Designing a minibinder for a Halobacterium TATA-binding protein homolog

The target is a homolog of the TATA-binding transcription initiation factor from Halobacterium salinarum NRC-34001.

Target sequence: MEDPKDTITIENVVASTAIEQELDLSRVAMDLEGADYDPEQFPGLVYRLDEPSVVALLFGSGKLVITGGKHPVDAEHAVDTIDSRLEDLGLLDGYGDRAK

Starting binder sequence: SLAEAYERFLRKVIDYLGNNDDSPNSTLEFMKRQFKKFLEELGLEDLADAIEFKAEVIDLGKGRKLPVFIIMAKDADDDDQDEALEIFRVINQ

Computed backbone of the complex, before any changes:
């Protein structure tokens, strides 16, 4: 028998951090598969992940918001994934070229 | 509808996070106020006591922190909990 005393395994998480640079959201949307950027509807870029199922919101300022996770580690995994994908695509200025 | 009201709440939280660098505690206070308003719009203000908010801060390394804000239905012993769980089922589906 499990111990369901907490939220009956249902949580809704929102997390926030920053990428230490401004982002060209139009360029991110071109190169990052699955990303949507329509500033007429929302000023940030929407990036949906499947595993875990979360929605990431990237802002031109470099701020990053993760929503929709069920556990705190979902947000951590999403940030790690996004950081890695932006780095691999060369979308982070100074990843290999810029001093930080 | 419940989904539409939750989307308005979430949009307010997202806008706050995107435009502010407040502490996790200040952010929780903002979220609590907005979630209460969301419940009031639905006539569900009595459920506020069945909802818990907390923050966990994950260390990403290199001085980078990830505050995670958690909204959850709490306590399995009560009819209010059953209603709270139904809210979370709808907003998570």
């Amino acid at each position: 028998m499990e111990d369901p005393k907490d939220t009956i395994t249902i949580e809704n998480v929102v997390a926030s951090t920053a990428i230490e640079q401004e982002l060209d959201l139009s360029r991110v949307a071109m190169d990052l598969e699955g990303a949507d950027y329509d500033p007429e509807q929302f000023p940030g870029l929407v990036y949906r992940l499947d595993e875990p199922s979360v929605v990431a919101l990237l802002f031109g300022s470099g701020k990053l918001v993760i929503t929709g996770g069920k556990h705190p580690v979902d947000a951590e995994h999403a940030v790690d994934t996004i950081d890695s994908r932006l780095e691999d695509l060369g979308l982070l200025d100074g990843y290999g070229d810029r001093a930080k | 509808s419940l989904a539409e009201a939750y989307e308005r709440f979430l949009r307010k939280v997202i806008d706050y996070l995107g435009n502010n660098d407040d502490s996790p505690n200040s952010t929780l206070e903002f979220m609590k106020r907005q979630f209460k308003k969301f419940l009031e719009e639905l006539g569900l203000e009595d459920l506020a006591d069945a909802i818990e908010f907390k923050a966990e801060v994950i260390d990403l390394g290199k001085g980078r922190k990830l505050p995670v804000f958690i909204i959850m239905a709490k306590d399995a012993d009560d009819d209010d909990q059953d209603e709270a769980l139904e809210i979370f089922r709808v907003i998570n589906q």

All structures and binding effects here are computed predictions, not experimental findings.

The first design makes the replacement V68I in the binder's second strand, where valine rests against the target's V13, A15 and P72. Given V68I, the design is expected to bind about as well as its parent, the best design so far. Isoleucine keeps the target's A15 and P72 but loses V13, so the extra carbon seems to fit without adding much. The starting sequence remains the parent.

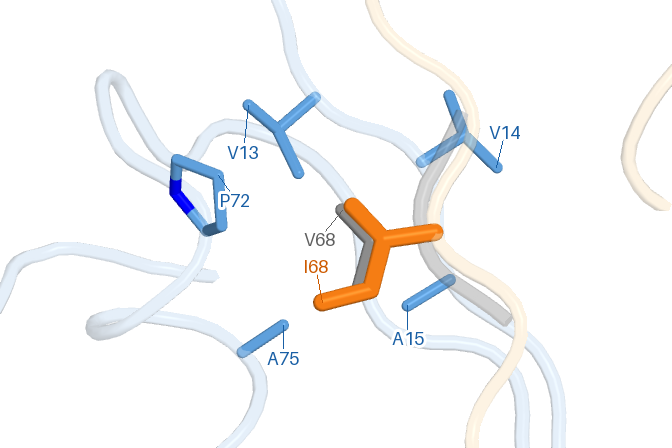
V68I, with the old side chain in gray, the new one in orange and target residues, including V13, A15 and P72, in blue. The close-ups each come from a single predicted structure, whose polar contacts are dashed; the text counts only contacts that most of the models share.

Next come R64H and L85V. The binder's R64, in the second strand, hydrogen-bonds to the target's T17 and A18 backbone and forms a salt bridge with its D83. L85, in the binder's fourth helix, has no lasting contact. Predicted binding drops, and the parent stays. Histidine only grazes the target's R98 and A99. It probably lacks the reach and charge to stand in for arginine, though L85V may share the blame.

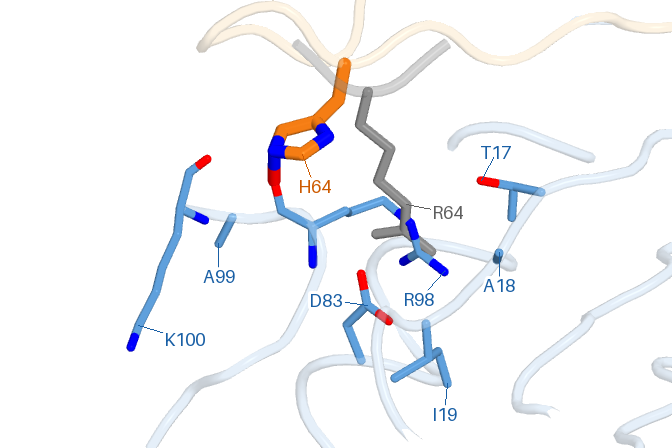
R64H with target residues T17, A18, D83, R98 and A99.

A76R changes a binder loop residue that makes no regular contact with the target. In silico, affinity is on par with the parent's. Arginine finds no partner either, which suggests that positive charge alone does little, even against this acidic target. The replacement is not kept.

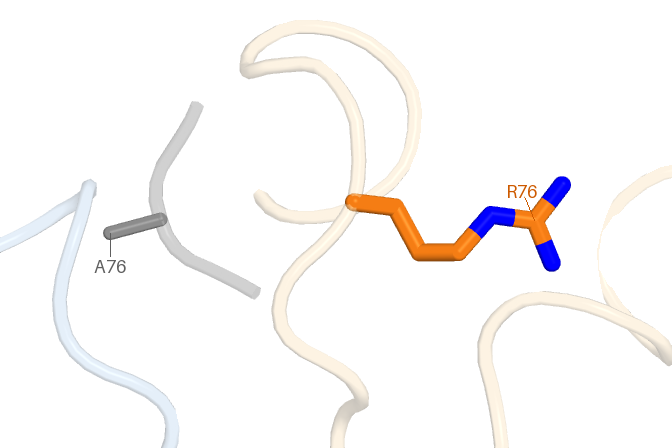
A76R, with the old binder laid onto the new pose and no target residue close enough to draw.

G18A and M72K arrive together. G18, in the binder's first helix, brushes the target's F59, K63 and V65, while M72, in the second strand, brushes the target's I10 and E11. Should the binder carry both, its affinity is predicted to rise. Alanine now leans on the target's F59 and lysine on its E11. Alanine plausibly steadies the helix and covers an aromatic surface, and lysine suits an acidic neighbor, but their effects cannot be separated. This design becomes the parent.

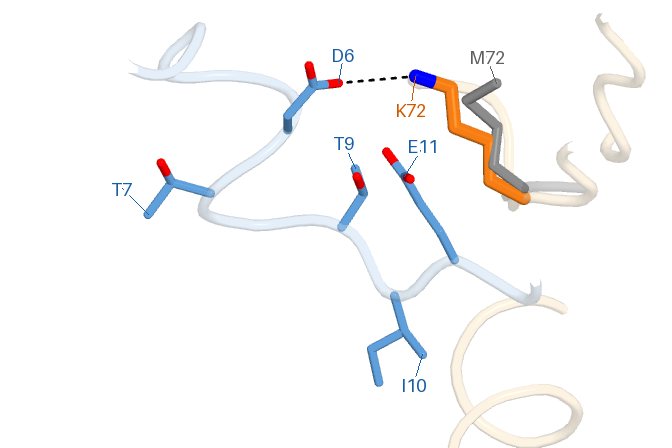
M72K with target residues T9, I10 and E11.

F88L replaces a fourth-helix phenylalanine that lies against the target's I10 and N12. The predicted verdict is an improved binder. Leucine keeps the contact with the target's I10, and the binder's R89 joins it there, although the binder's K72 leaves the target's E11. The smaller side chain may let the helix settle more comfortably. F88L is carried forward.

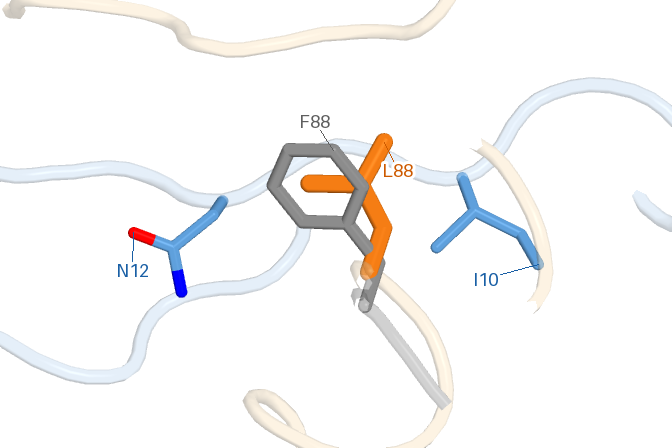
F88L with target residues I10 and N12.

The next design pairs D22N, in a binder loop, with Q81R, in the fourth helix. Neither old residue holds on to the target. Given these replacements, the design is expected to surpass the parent in binding. N22 stays unengaged, while R81 hydrogen-bonds to the backbone of the target's I8. That bond is a likely contributor, but shedding a negative charge could also help against an acidic target. Both enter the parent.

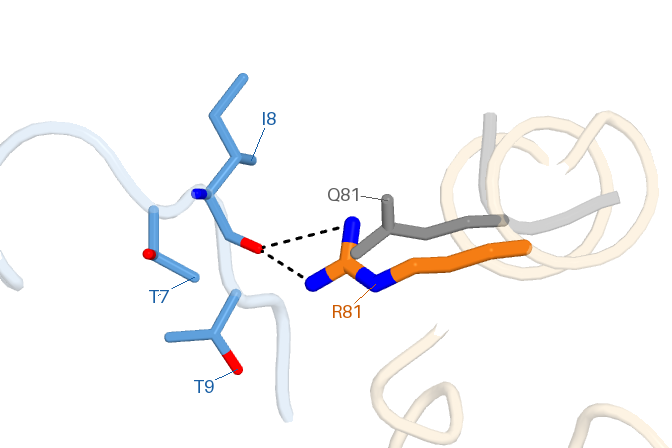
Q81R with target residues T7, I8 and T9.

Y6L replaces a first-helix tyrosine that hydrogen-bonds to the target's N12. Modelled binding drops sharply, and the parent stays. Leucine cannot make that bond and has no stable target contact. The binder's L10 and I14 also lose the target's T67, and I14 loses the target's F59. Tyrosine thus appears to position the whole helix, and a new salt bridge from the binder's K72 to the target's E11 does not compensate.

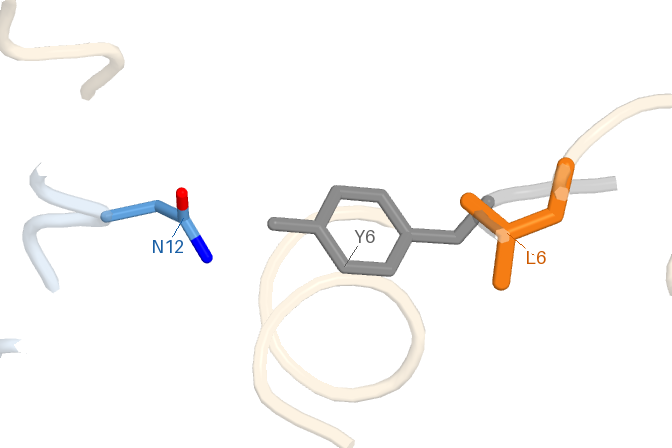
Y6L with target residue N12.

E56Q and R89V follow. E56, in the binder's first strand, skims the target's P72, and R89, in the fourth helix, lies along the target's I10. In silico, affinity declines steeply, so neither is kept. The design cannot be placed reliably on the target, leaving no contacts to explain the result. One possibility is that valine, short and a poor helix former, unsettles the fourth helix.

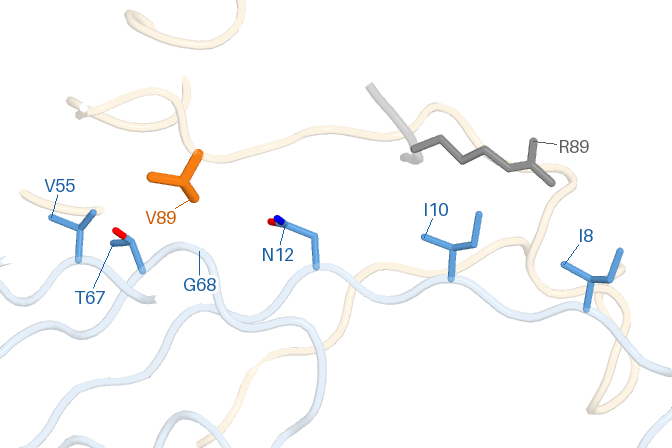
R89V laid onto the parent's pose, with target residues I8, I10 and N12.

Another design combines I14L with L85V. I14, in the binder's first helix, nestles against the target's L57, F59 and T67, and the binder's L85 now meets the target's I10. Should the binder carry both, its affinity is predicted to fall a long way. V85 keeps its partner, but L14 trades the target's F59 and T67 for F42 and V65, and the binder's R81 loses its backbone bond. Isoleucine's branching may matter here, though neither replacement is tested alone. The parent stays.

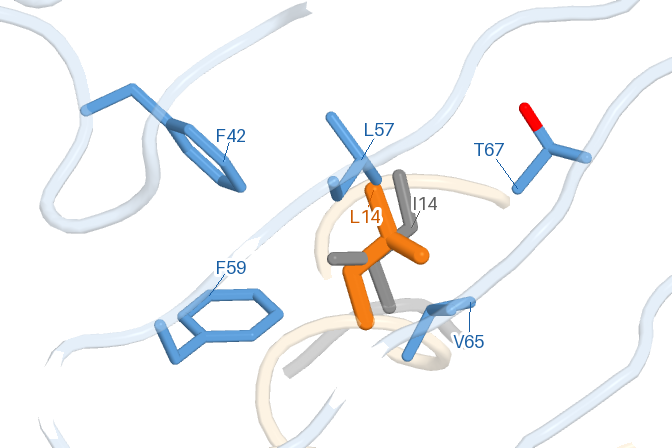
I14L with target residues F42, L57, F59, V65 and T67.

L60K, K65M and L88F come as a set. In the binder's strands, L60 lightly touches the target's T17, E76 and V79, and K65 bonds through its backbone to the target's T17. The binder's L88 sits on the target's I10. The predicted verdict is an impaired binder, and the set is dropped. K60 gains salt bridges to the target's E76 and D80, M65 keeps the backbone bond, and F88 spreads onto the target's E11 and N12. However, the binder's L66 loses the target's A15 and A75, and the binder's R81 loses its bond. Undoing F88L plausibly contributes, and new salt bridges are evidently no guarantee of a gain.

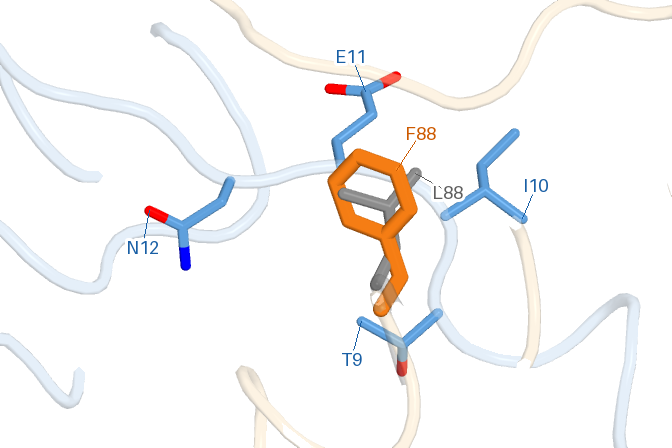
L88F with target residues I10, E11 and N12.

V68I returns on the current parent, where valine still touches the target's V13, A15 and P72. Given this replacement, the design is expected to match the parent in binding. Isoleucine exchanges the target's V13 for A75, while the binder's I58 comes away from the target's P72. It looks like an even trade, and the parent is unchanged.

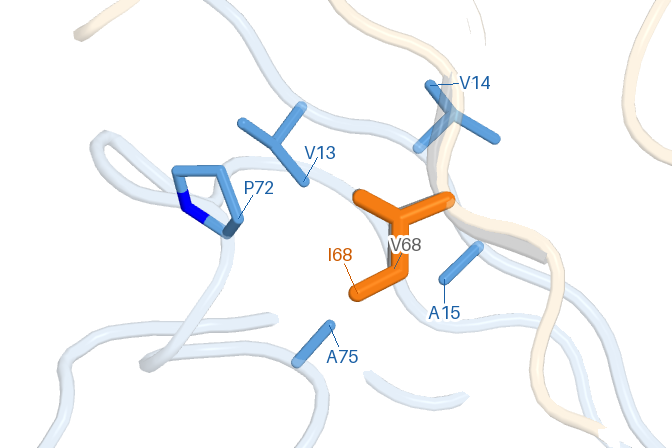
V68I with target residues V13, A15, P72 and A75.

I14K and R89L alter the binder's first-helix contact with the target's L57, F59 and T67 and its fourth-helix contact with the target's I10. Predicted binding drops heavily, and both are discarded. No dependable arrangement of the complex emerges, so any reason is conjecture. Burying lysine in a largely hydrophobic patch should be costly, and losing the arginine may add to that.

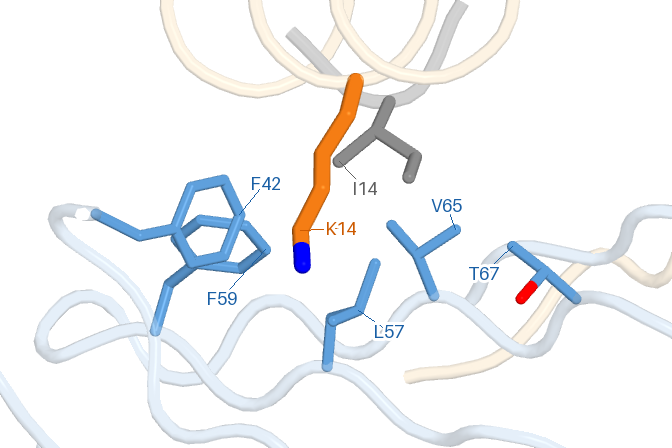
I14K laid onto the parent's pose, with target residues L57, F59 and T67.

Next are L10Y and R64K. L10, in the binder's first helix, touches the target's T67, while the binder's R64 bonds to the target's A18 backbone and D83. In silico, affinity declines greatly, and the parent stays. Tyrosine adds a hydrogen bond to the target's T67, but the binder's I14 loses that threonine and the target's F59. Lysine keeps only the salt bridge, and the binder's K65 loses its bond to the target's T17. Crowding by tyrosine, the loss of arginine's versatile hydrogen bonding, or both could be responsible.

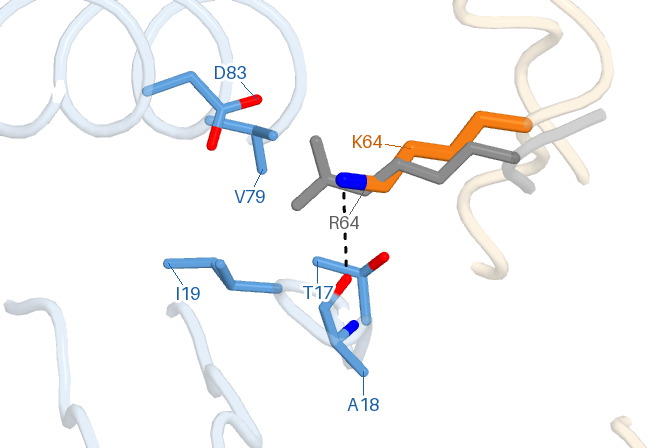
R64K with target residues T17, A18 and D83.

L60Y and F69I change both binder strands. L60 lies loosely by the target's T17, E76 and V79, while F69 pairs backbones with the target's V14 and also covers it with its ring. Should the binder carry both, its affinity is expected to fall. Tyrosine reaches the target's E76, but I69 retains only the backbone pairing, and the binder's R64 and K65 lose bonds to the target's A18 and T17. The second strand seems less well seated, through either replacement. Neither is kept.

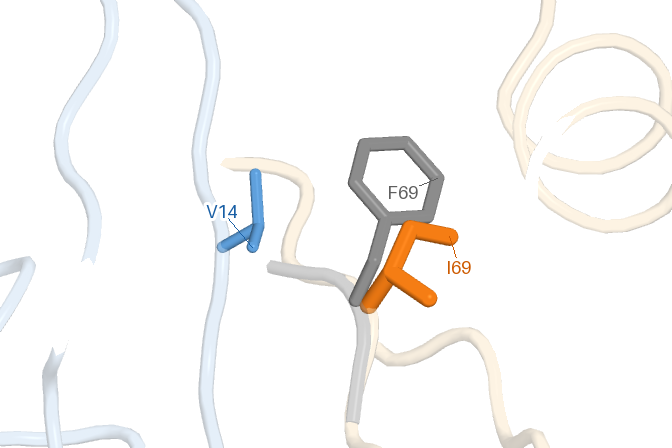
F69I with target residue V14.

I14F, on its own, replaces the binder isoleucine facing the target's L57, F59 and T67. The predicted verdict is a severely impaired binder, so the parent stays. Like leucine before it, phenylalanine contacts the target's F42, L57 and V65 and misses F59 and T67. This patch appears to select for shape as well as hydrophobicity.

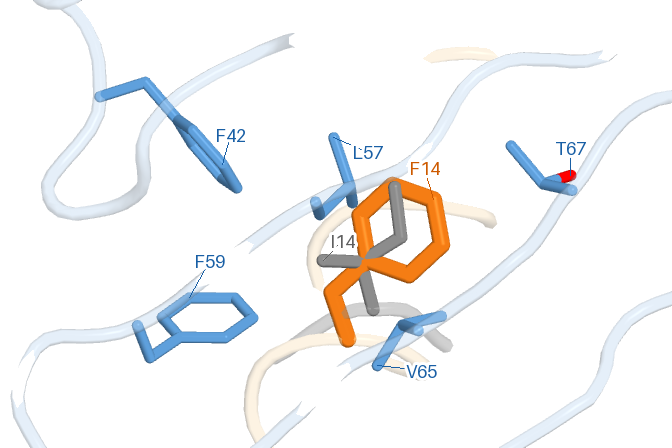
I14F with target residues F42, L57, F59, V65 and T67.

E56K, P67N and V68I are made together in the binder's strands. E56 skims the target's P72, P67 pairs backbones with the target's S16, and V68 touches the target's V13, A15 and P72. Given all three, the design is expected to bind better than the parent, and takes its place. K56 lies loosely by the target's P72 and E76, N67 keeps the pairing, and I68 meets the target's P72 and A75. The binder's R64 also regains its bond to the target's T17. Since V68I alone changes little, the gain probably involves the others: removing proline may relax the strand, and lysine may suit the nearby glutamate.

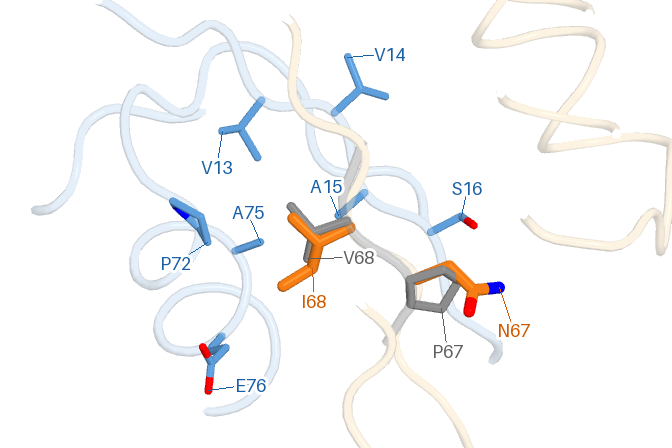
V68I and P67N with target residues A15, S16, P72 and A75.

D77R reverses the charge of a binder loop residue with no persistent target contact. Predicted binding stays level. Arginine makes no lasting contact either, much as with A76R, and is not kept.

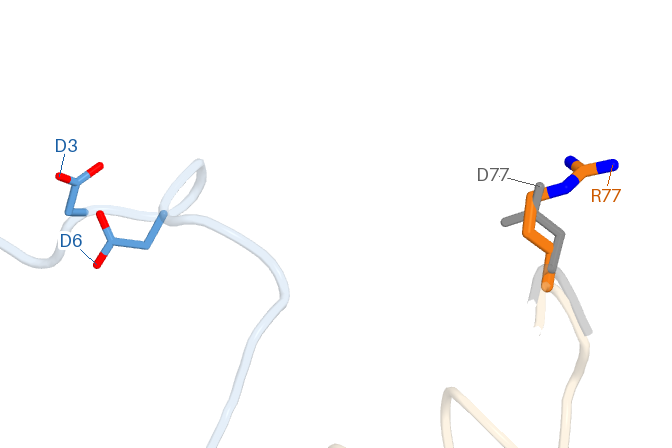
D77R with target residues D3 and D6.

The best design overall carries G18A, D22N, E56K, P67N, V68I, M72K, Q81R and F88L, and is predicted to bind far better than the start.

Final binder sequence: SLAEAYERFLRKVIDYLANNDNSPNSTLEFMKRQFKKFLEELGLEDLADAIEFKAKVIDLGKGRKLNIFIIKAKDADDDDRDEALEILRVINQ

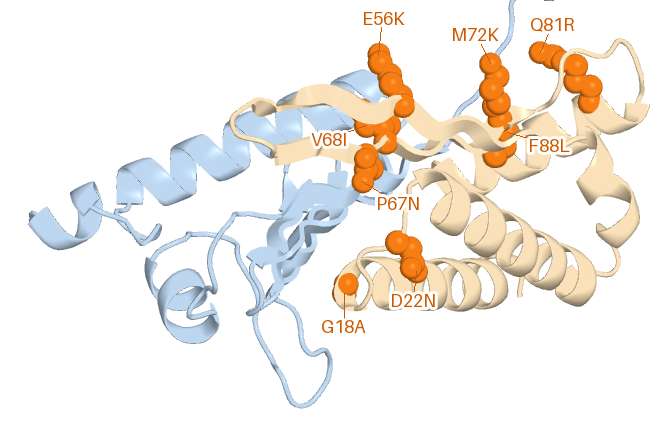
The final complex, with the target in pale blue, the binder in pale orange and side chains that differ from the start as orange spheres.

The predictions favor a binder whose second strand extends the target's sheet, with N67, F69 and I71 pairing backbones with the target's S16, V14 and N12. Along that binder strand, they favor hydrophobic side chains at 66 and 68, where valine and isoleucine both serve at 68. Arginine at 64, linking the target's T17, A18 and D83, and an aromatic ring at 69 also look preferable, though the evidence comes from combined replacements.

In the binder's first helix, the clearest preferences are tyrosine at 6, bonding to the target's N12, and isoleucine at 14, fitted to the target's L57, F59 and T67. Leucine at 10 and alanine at 18 appear to complement them. In the fourth helix, leucine is favored over phenylalanine at 88, gathering with the binder's L85 and R89 around the target's I10, while arginine at 81 reaches the target's D6 and I8 backbone.

The predictions argue against removing the binder's Y6, against reshaping, charging or crowding its position 14, and more tentatively against replacing its R64 or R89. Added positive charge accompanies several gains when it lies beside the target, but offers no predicted benefit at binder loop positions 76 and 77, where it finds no partner.